# Editing an antibody Fv against a Methanosarcina CpXC protein

The target is a CpXC domain-containing protein from Methanosarcina.

Target sequence: MNNTKSCEVRCTKCRNWFSSQLLQFEDEESFLHSIMYKNREPCPYCNAVVTYDKEIMRFVEKDGTGKVVKETRYLYDF

Starting Fv, numbered sequentially along each chain: VH: QVQLVESGGGVVQPGRSLRLSCAASGFTFSNSAMHWVRQAPGKGLEWVAVMNYNGRQKDYVDSVKGRFTISRDNSKNTLYLQMNRLRAEDTAVYYCARGHGYQPSPDVNVINVELRVWGQGTTVTVSS VL: DIQMTQSPSSLSASVGDRVTITCRASQGISNLLGWYQQKPGKAPKRLIYAASNLLSGVPSRFSGSGSGTEFTLTISSVQPEDFVTYYCLQQLQLPLTFGGGTKVEIK

Here is the predicted structure of the unmutated complex.
């Protein structure tokens, strides 16, 4: 079974990661090499409207069990 | 096959105008950010401008602001660069370049800054 | 704006030599730097994204490293087709900015 790729946002209220319904990327390179204006969408777990940029996003690969096997984030001020 | 073909270059006097076109094929043009990059003879590359997929977000290098206008017509799969008040230092080969596509949403504010696919370039010469 | 200082502007090498090209950013750009190759009369071609990730189809003799402000492109054993010009590109913010380029010439 092939791994799945997804761009996820960390909810600022409930702290769950959720897959963005607005913003997805075809690969890690597209995620890393995109400049974003703040986007907004509701968290599916708590309904808080999350305003986000790359600081609270990640690009992930998950195996067939949903386990994160690769994670990519922006590296600001590290 | 993904392809970008620039046209509209030529020789013009300072102060005149040219409009460059970039015809796109082999990909979903309406989902891609598009860039212009130029290269003066014997010199390095200089990024010039970008336009977001829907035409609402754009930016330019400072030296061309107020003189150049990037635009696109998604129904014709074509990117444009209107160049007004041309100067000798605008002499260059002009390339268009595609950023990568992403799944469209009308409210998403994102600009891809990968320069994955380039055209062959069109030459603009500004001289007396 | 972020300025990119690329060095050297040119270098001479023999086939088989190790070649190292350096870019320095005027401020931290994380790993958001690309490397491009340009043959005479042709459009540039991507080699590396995010400082160190080699693109598919690019020979394994090419590698990139660095983060923050200091970046290198290395060709472990330069081949005849590699005697062309290389550019780095900072991709953190607009305006995008290229390094000044490095022409690799045959000795």

All structures and binding outcomes here are computed predictions, and none has been measured in an experiment.

## VL p.Leu55Asp

VL Leu55, in CDR-L2, only grazes target Glu29. How does replacing it with aspartate change binding?

Prediction: It erodes binding, so the starting design remains the running best. Asp55 puts a negative charge beside target Glu29, and the two probably repel. Hydrogen bonds from VH Glu114 and VH Arg116 to target Ser30 also disappear.

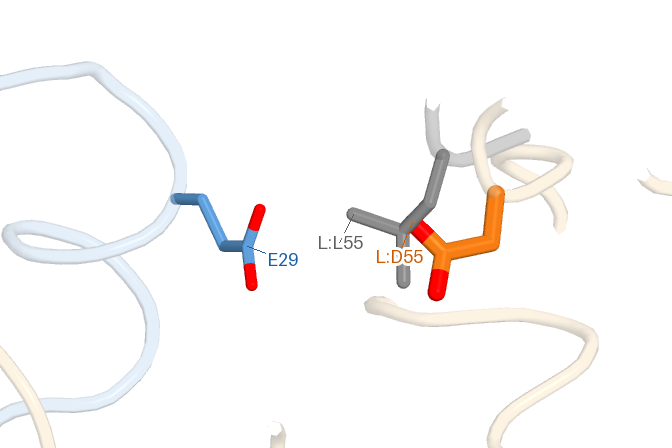
VL p.Leu55Asp beside target Glu29, with the old side chain gray, the new one orange and the target blue. Here and below, any dashes link polar atoms that lie close in one sampled model; a bond that most other predictions lack is treated as absent in the text.

## VL p.Leu32Gly

VL Leu32, in CDR-L1, rests against target Leu32, His33 and Tyr74. What happens to affinity when it becomes glycine?

Prediction: Affinity falls, and leucine stays. Glycine keeps only a faint touch on target His33. VL Ala50 now meets target Leu32, but this apparently cannot replace the lost hydrophobic packing.

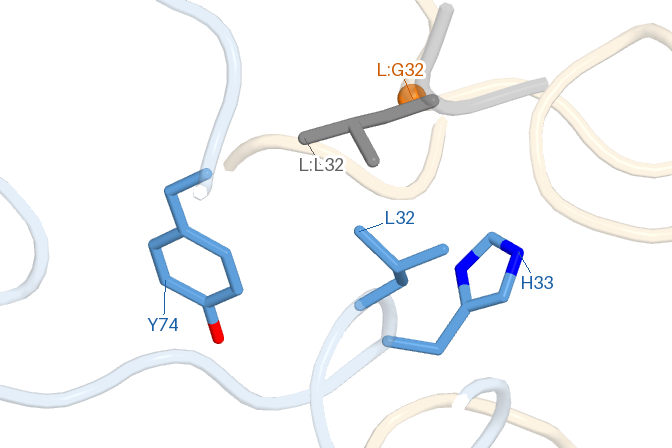
VL p.Leu32Gly with target Leu32, His33 and Tyr74.

## VH p.Arg116His

VH Arg116, in CDR-H3, forms salt bridges with target Asp27 and Glu29 and a hydrogen bond with target Ser30. What is the likely effect of histidine here?

Prediction: Likely a loss in binding, so the edit is dropped. His116 makes no lasting target contact, and VH His100 lets go of target Glu26. Histidine is shorter and mostly neutral, which probably leaves the acidic patch without an important partner.

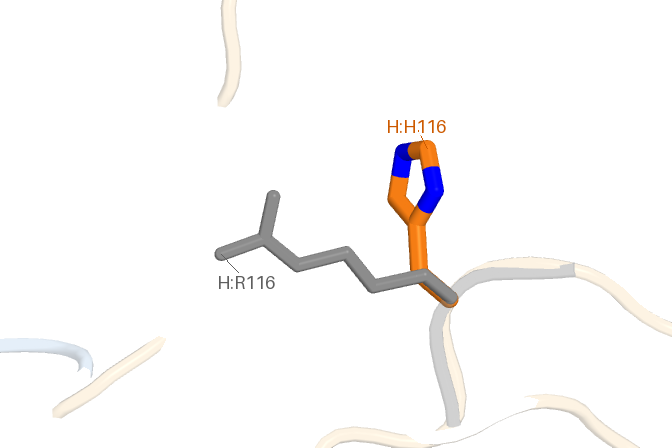
VH p.Arg116His, with the old binder laid onto the new pose and no target residue near enough to draw.

## VH p.Asp107Ser and VH p.Arg116Leu

In CDR-H3, VH Asp107 brushes target Asn39, while VH Arg116 pairs with target Asp27 and Glu29. Is a mutant with serine and leucine, respectively, better, worse or tied?

Prediction: Far worse, and neither edit is kept. The complex cannot be modelled reliably, so its contacts are unknown. Losing the arginine's charge is a plausible cause, given the previous mutant, but the serine may contribute.

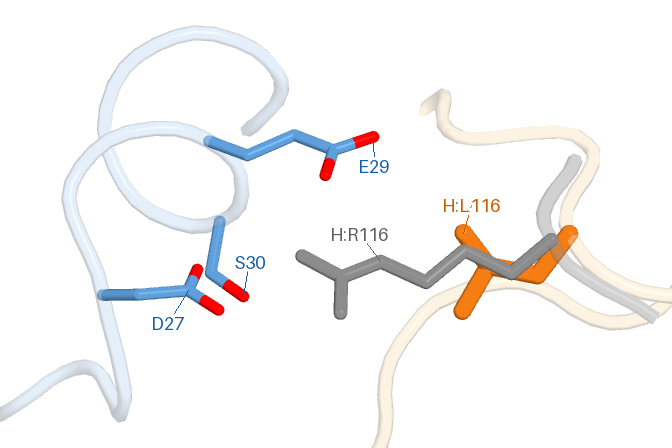
VH p.Arg116Leu with target Asp27, Glu29 and Ser30.

## VH p.His100Asp and VL p.Leu55Val

VH His100, in CDR-H3, hydrogen-bonds to target Glu26 and lies against target Ser30, while VL Leu55 skims target Glu29. With aspartate and valine in their places, how does the mutant rank?

Prediction: Far below the running best, which stands. No dependable bound arrangement emerges. Asp100 may be repelled by target Glu26, although its effect cannot be separated from the valine's.

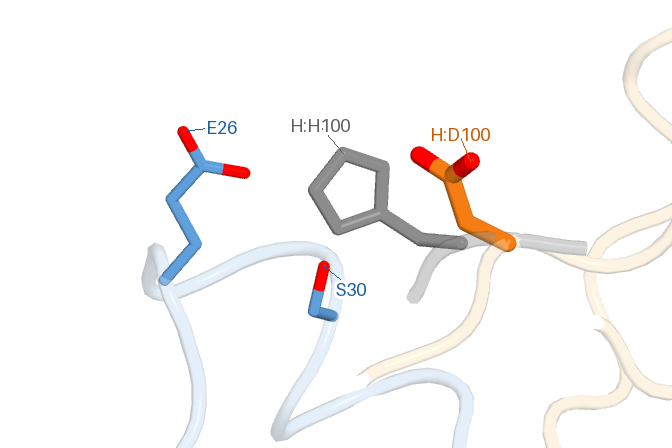
VH p.His100Asp with target Glu26 and Ser30.

## VL p.Tyr49Leu

The framework residue VL Tyr49 hydrogen-bonds to target Glu28 and presses against target Glu29 and His33. How does leucine here change binding?

Prediction: It weakens binding, so tyrosine stays. Leu49 preserves the packing but cannot make the hydrogen bond, and the VL Ala50 backbone loses its bond to target His33. These polar links probably add something that packing alone does not.

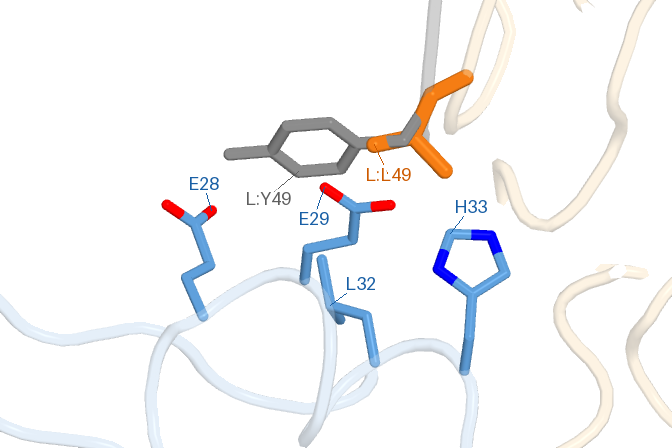
VL p.Tyr49Leu with target Glu28, Glu29, Leu32 and His33.

## VH p.Arg116Asn and VL p.Tyr49Phe

VH Arg116 bridges to target Asp27 and Glu29, and VL Tyr49 bonds to target Glu28. What happens to affinity when they become asparagine and phenylalanine?

Prediction: Affinity falls, and both edits are discarded. Asn116 has no stable hold on the target. Phe49 still covers target Glu29 and His33 but lacks the hydroxyl for Glu28. Either loss along this acidic stretch could be responsible.

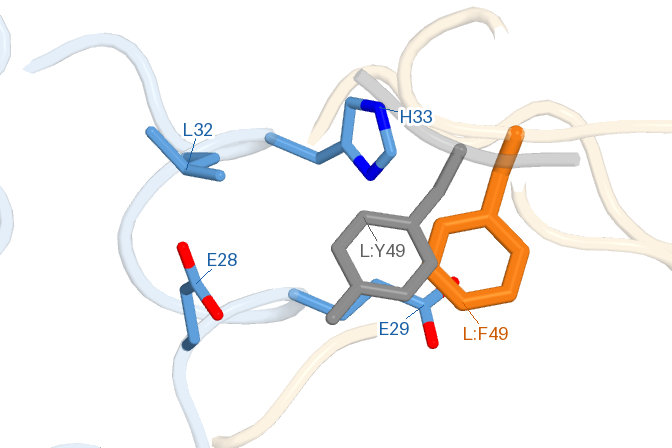
VL p.Tyr49Phe with target Glu28, Glu29, Leu32 and His33.

## VL p.Ser30Asp and VL p.Leu94Phe

VL Ser30, in CDR-L1, hydrogen-bonds to the backbone of target Leu75, and VL Leu94, in CDR-L3, sits against target Ile35. What is the likely effect of aspartate and phenylalanine at these sites?

Prediction: Likely a large loss in binding, so neither is adopted. The binder's placement is too uncertain for contacts to explain the result. Added charge near target Asp77 and crowding at target Ile35 are both possibilities.

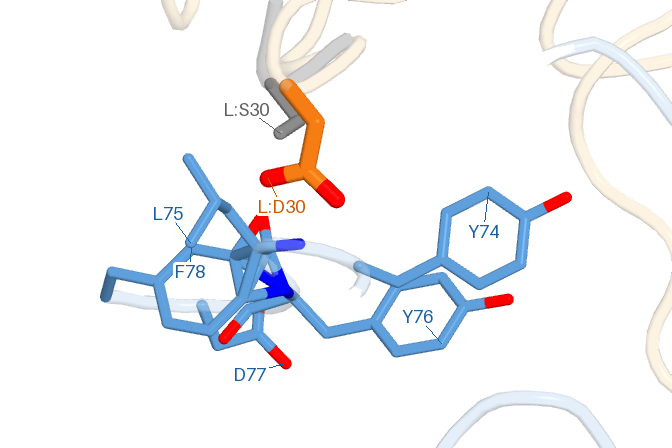
VL p.Ser30Asp, with the mutant laid onto the earlier design's pose, beside target Tyr74 through Phe78.

## VH p.Pro104Ala and VH p.Asn109His

In CDR-H3, VH Pro104 has no consistent target contact. VH Asn109 leans on target Tyr37 and bonds through its backbone to target Tyr37 and Asn39. Is a mutant with alanine and histidine, respectively, better, worse or tied?

Prediction: Better, and it becomes the running best. His109 keeps the same contacts, and Ala104 lightly touches target Leu22 and Leu23. VH Ser105 gains a backbone bond with target Leu22, and VH Tyr102 settles against target Phe25. Removing proline may free the loop to follow the target strand, though neither edit is tested alone.

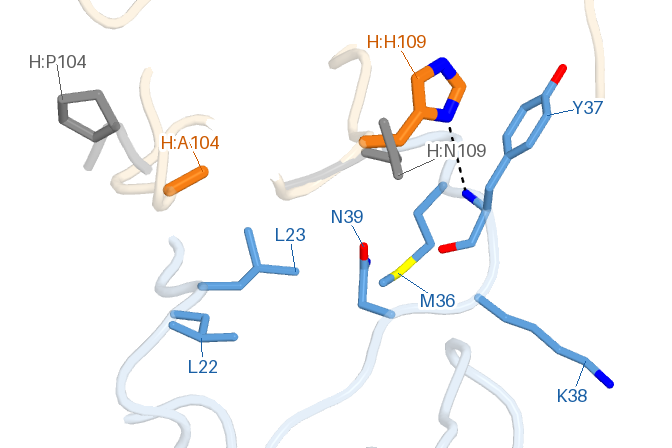
VH p.Pro104Ala and VH p.Asn109His with target Leu22, Leu23 and Met36 through Asn39.

## VH p.Tyr102Phe and VH p.Arg116Lys

VH Tyr102, in CDR-H3, contacts target Phe25, and VH Arg116 still engages target Asp27, Glu29 and Ser30. How does a mutant with phenylalanine and lysine rank?

Prediction: Below the running best, which is retained. Phe102 stays against target Phe25, but Lys116 forms no persistent contact despite its charge. Arginine's reach and broad guanidinium group may matter, although the missing tyrosine hydroxyl could too.

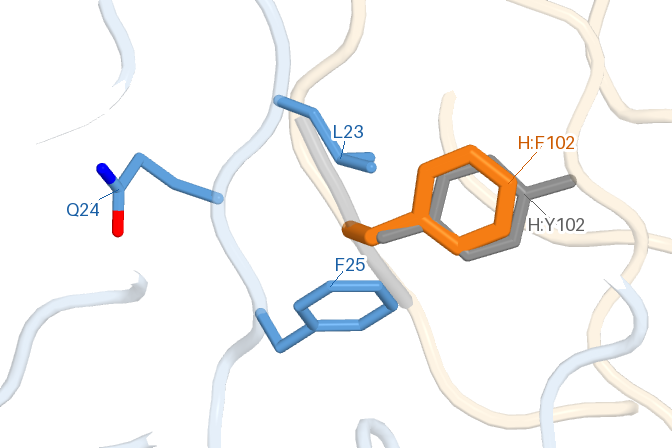
VH p.Tyr102Phe with target Leu23, Gln24 and Phe25.

## VH p.Glu114Asn

VH Glu114, in CDR-H3, hydrogen-bonds to target Ser30 and lies against target His33 and the similarly charged Glu29. How does asparagine here change binding?

Prediction: It boosts binding, and the edit joins the running best. Asn114 still touches target Glu29, and the VH Gly101 backbone gains bonds to target Glu26 and Ser30. Together with relief of charge repulsion, these probably outweigh the contacts given up.

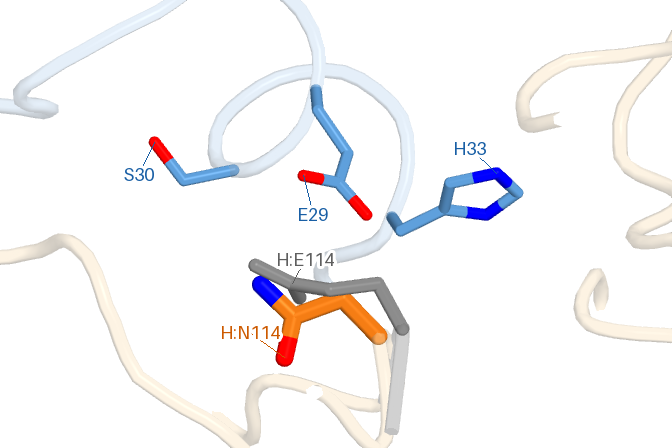
VH p.Glu114Asn with target Glu29, Ser30 and His33.

## VH p.Val108Gly

VH Val108, in CDR-H3, nestles against target Leu22 and Leu23. What happens to affinity when it becomes glycine?

Prediction: Affinity holds about steady, and the running best keeps valine. Gly108 only skims those leucines and target Asn39. New contacts, from VH His100 to target Glu26 and from VL Asn31 to target Leu75, may offset the lost packing.

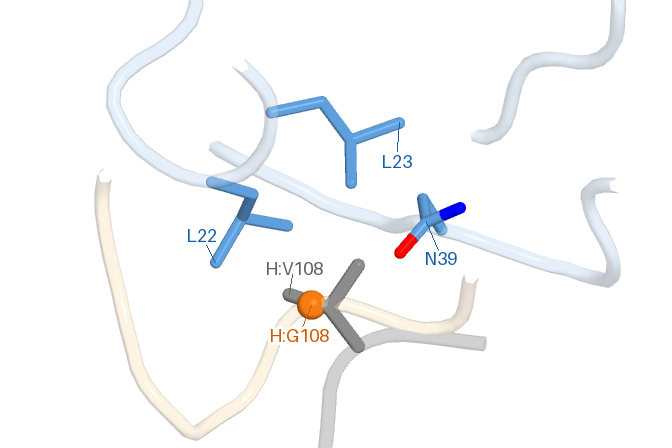
VH p.Val108Gly with target Leu22, Leu23 and Asn39.

## VH p.Tyr102Leu and VL p.Gln91Asn

VH Tyr102 rests on target Phe25, and VL Gln91, in CDR-L3, on target His33. What is the likely effect of changing them to leucine and asparagine?

Prediction: Likely a loss in binding, so both edits are dropped. Each new residue keeps its partner, and Asn91 even adds a hydrogen bond to it, so the local contacts do not explain the result. Elsewhere, VH Gly101 loses its bond to target Ser30 and VL Leu32 parts from target Leu32, which may contribute.

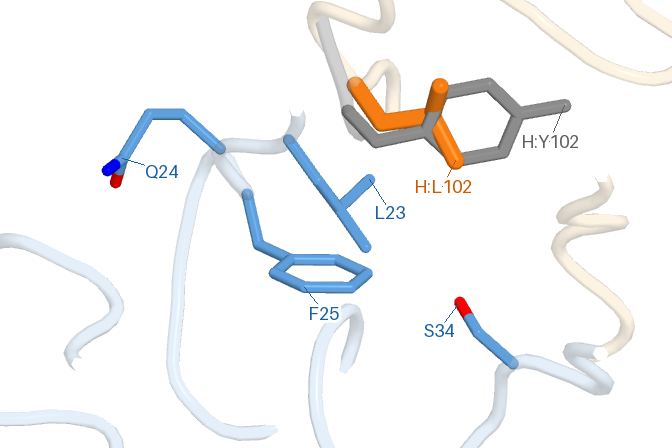
VH p.Tyr102Leu with target Leu23, Gln24, Phe25 and Ser34.

## VH p.Gly101Asp and VH p.Asn114Leu

In CDR-H3, the VH Gly101 backbone bonds to target Glu26 and Ser30, and VH Asn114 touches target Glu29. Is a mutant with aspartate and leucine, respectively, better, worse or tied?

Prediction: Worse, leaving the running best unchanged. Leu114 meets target Glu29 and His33, but Asp101 loses glycine's backbone bonds and scarcely reaches target Ser30. An acidic side chain may push the loop off this acidic surface, though the leucine could share the cost.

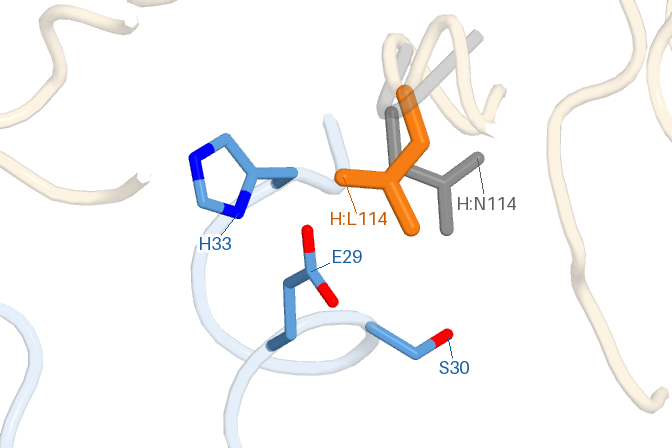
VH p.Asn114Leu with target Glu29, Ser30 and His33.

## VH p.Ser105Gly and VH p.Asn112Val

In CDR-H3, VH Ser105 lies against target Leu22 and pairs with its backbone, while VH Asn112 bonds to the backbone of target Ser30. How does a mutant with glycine and valine rank?

Prediction: Above the running best, and both edits are kept. Gly105 retains the backbone bond, while Val112 only brushes target Phe25, His33 and Ser34. The contacts do not explain the gain. Glycine's flexibility or valine's preference for an extended backbone might help shape the loop.

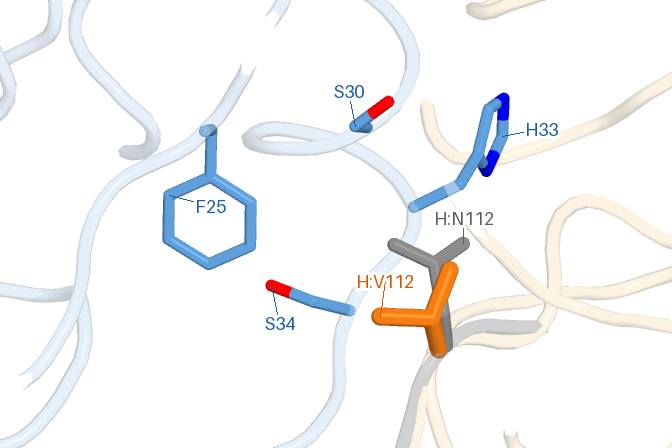
VH p.Asn112Val with target Phe25, Ser30, His33 and Ser34.

## Which design is best overall?

The best design carries p.Pro104Ala, p.Ser105Gly, p.Asn109His, p.Asn112Val and p.Glu114Asn, all in VH CDR-H3. It is predicted to bind far better than the start, and its interface is modelled with confidence.

Final Fv: VH: QVQLVESGGGVVQPGRSLRLSCAASGFTFSNSAMHWVRQAPGKGLEWVAVMNYNGRQKDYVDSVKGRFTISRDNSKNTLYLQMNRLRAEDTAVYYCARGHGYQAGPDVHVIVVNLRVWGQGTTVTVSS VL: DIQMTQSPSSLSASVGDRVTITCRASQGISNLLGWYQQKPGKAPKRLIYAASNLLSGVPSRFSGSGSGTEFTLTISSVQPEDFVTYYCLQQLQLPLTFGGGTKVEIK

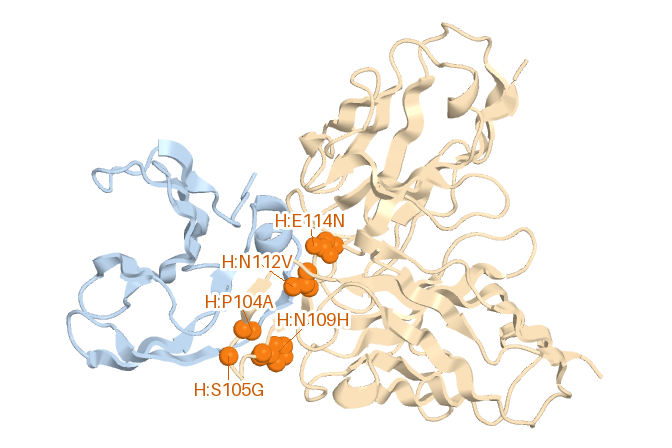
The whole final complex, with the target pale blue, the binder pale orange and side chains that differ from the start as orange spheres.

## What does this target want from a binder?

The predictions favor a CDR-H3 that pairs with the target's backbone. VH Gly101, Gln103 and Gly105 follow target Glu26, Gln24 and Leu22, while VH Ile111 and Val113 pair with target Ile35 and His33. VH Ala104 with His109, and VH Gly105 with Val112, are supported only as pairs.

For the acidic stretch from target Glu26 to Glu29, they favor arginine at VH 116, a neutral asparagine at VH 114 and a hydrogen-bonding tyrosine at VL 49, with VL Arg46 supplying another salt bridge. They also favor hydrophobic bulk at VL 32, against target Leu32 and Tyr74. VH Tyr102 on target Phe25 and VL Leu94 on target Ile35 seem worth keeping, though neither is edited alone, whereas VH 108 tolerates losing its side chain.

Above all, the predictions argue against replacing VH Arg116 or placing negative charge beside the target's acidic stretch.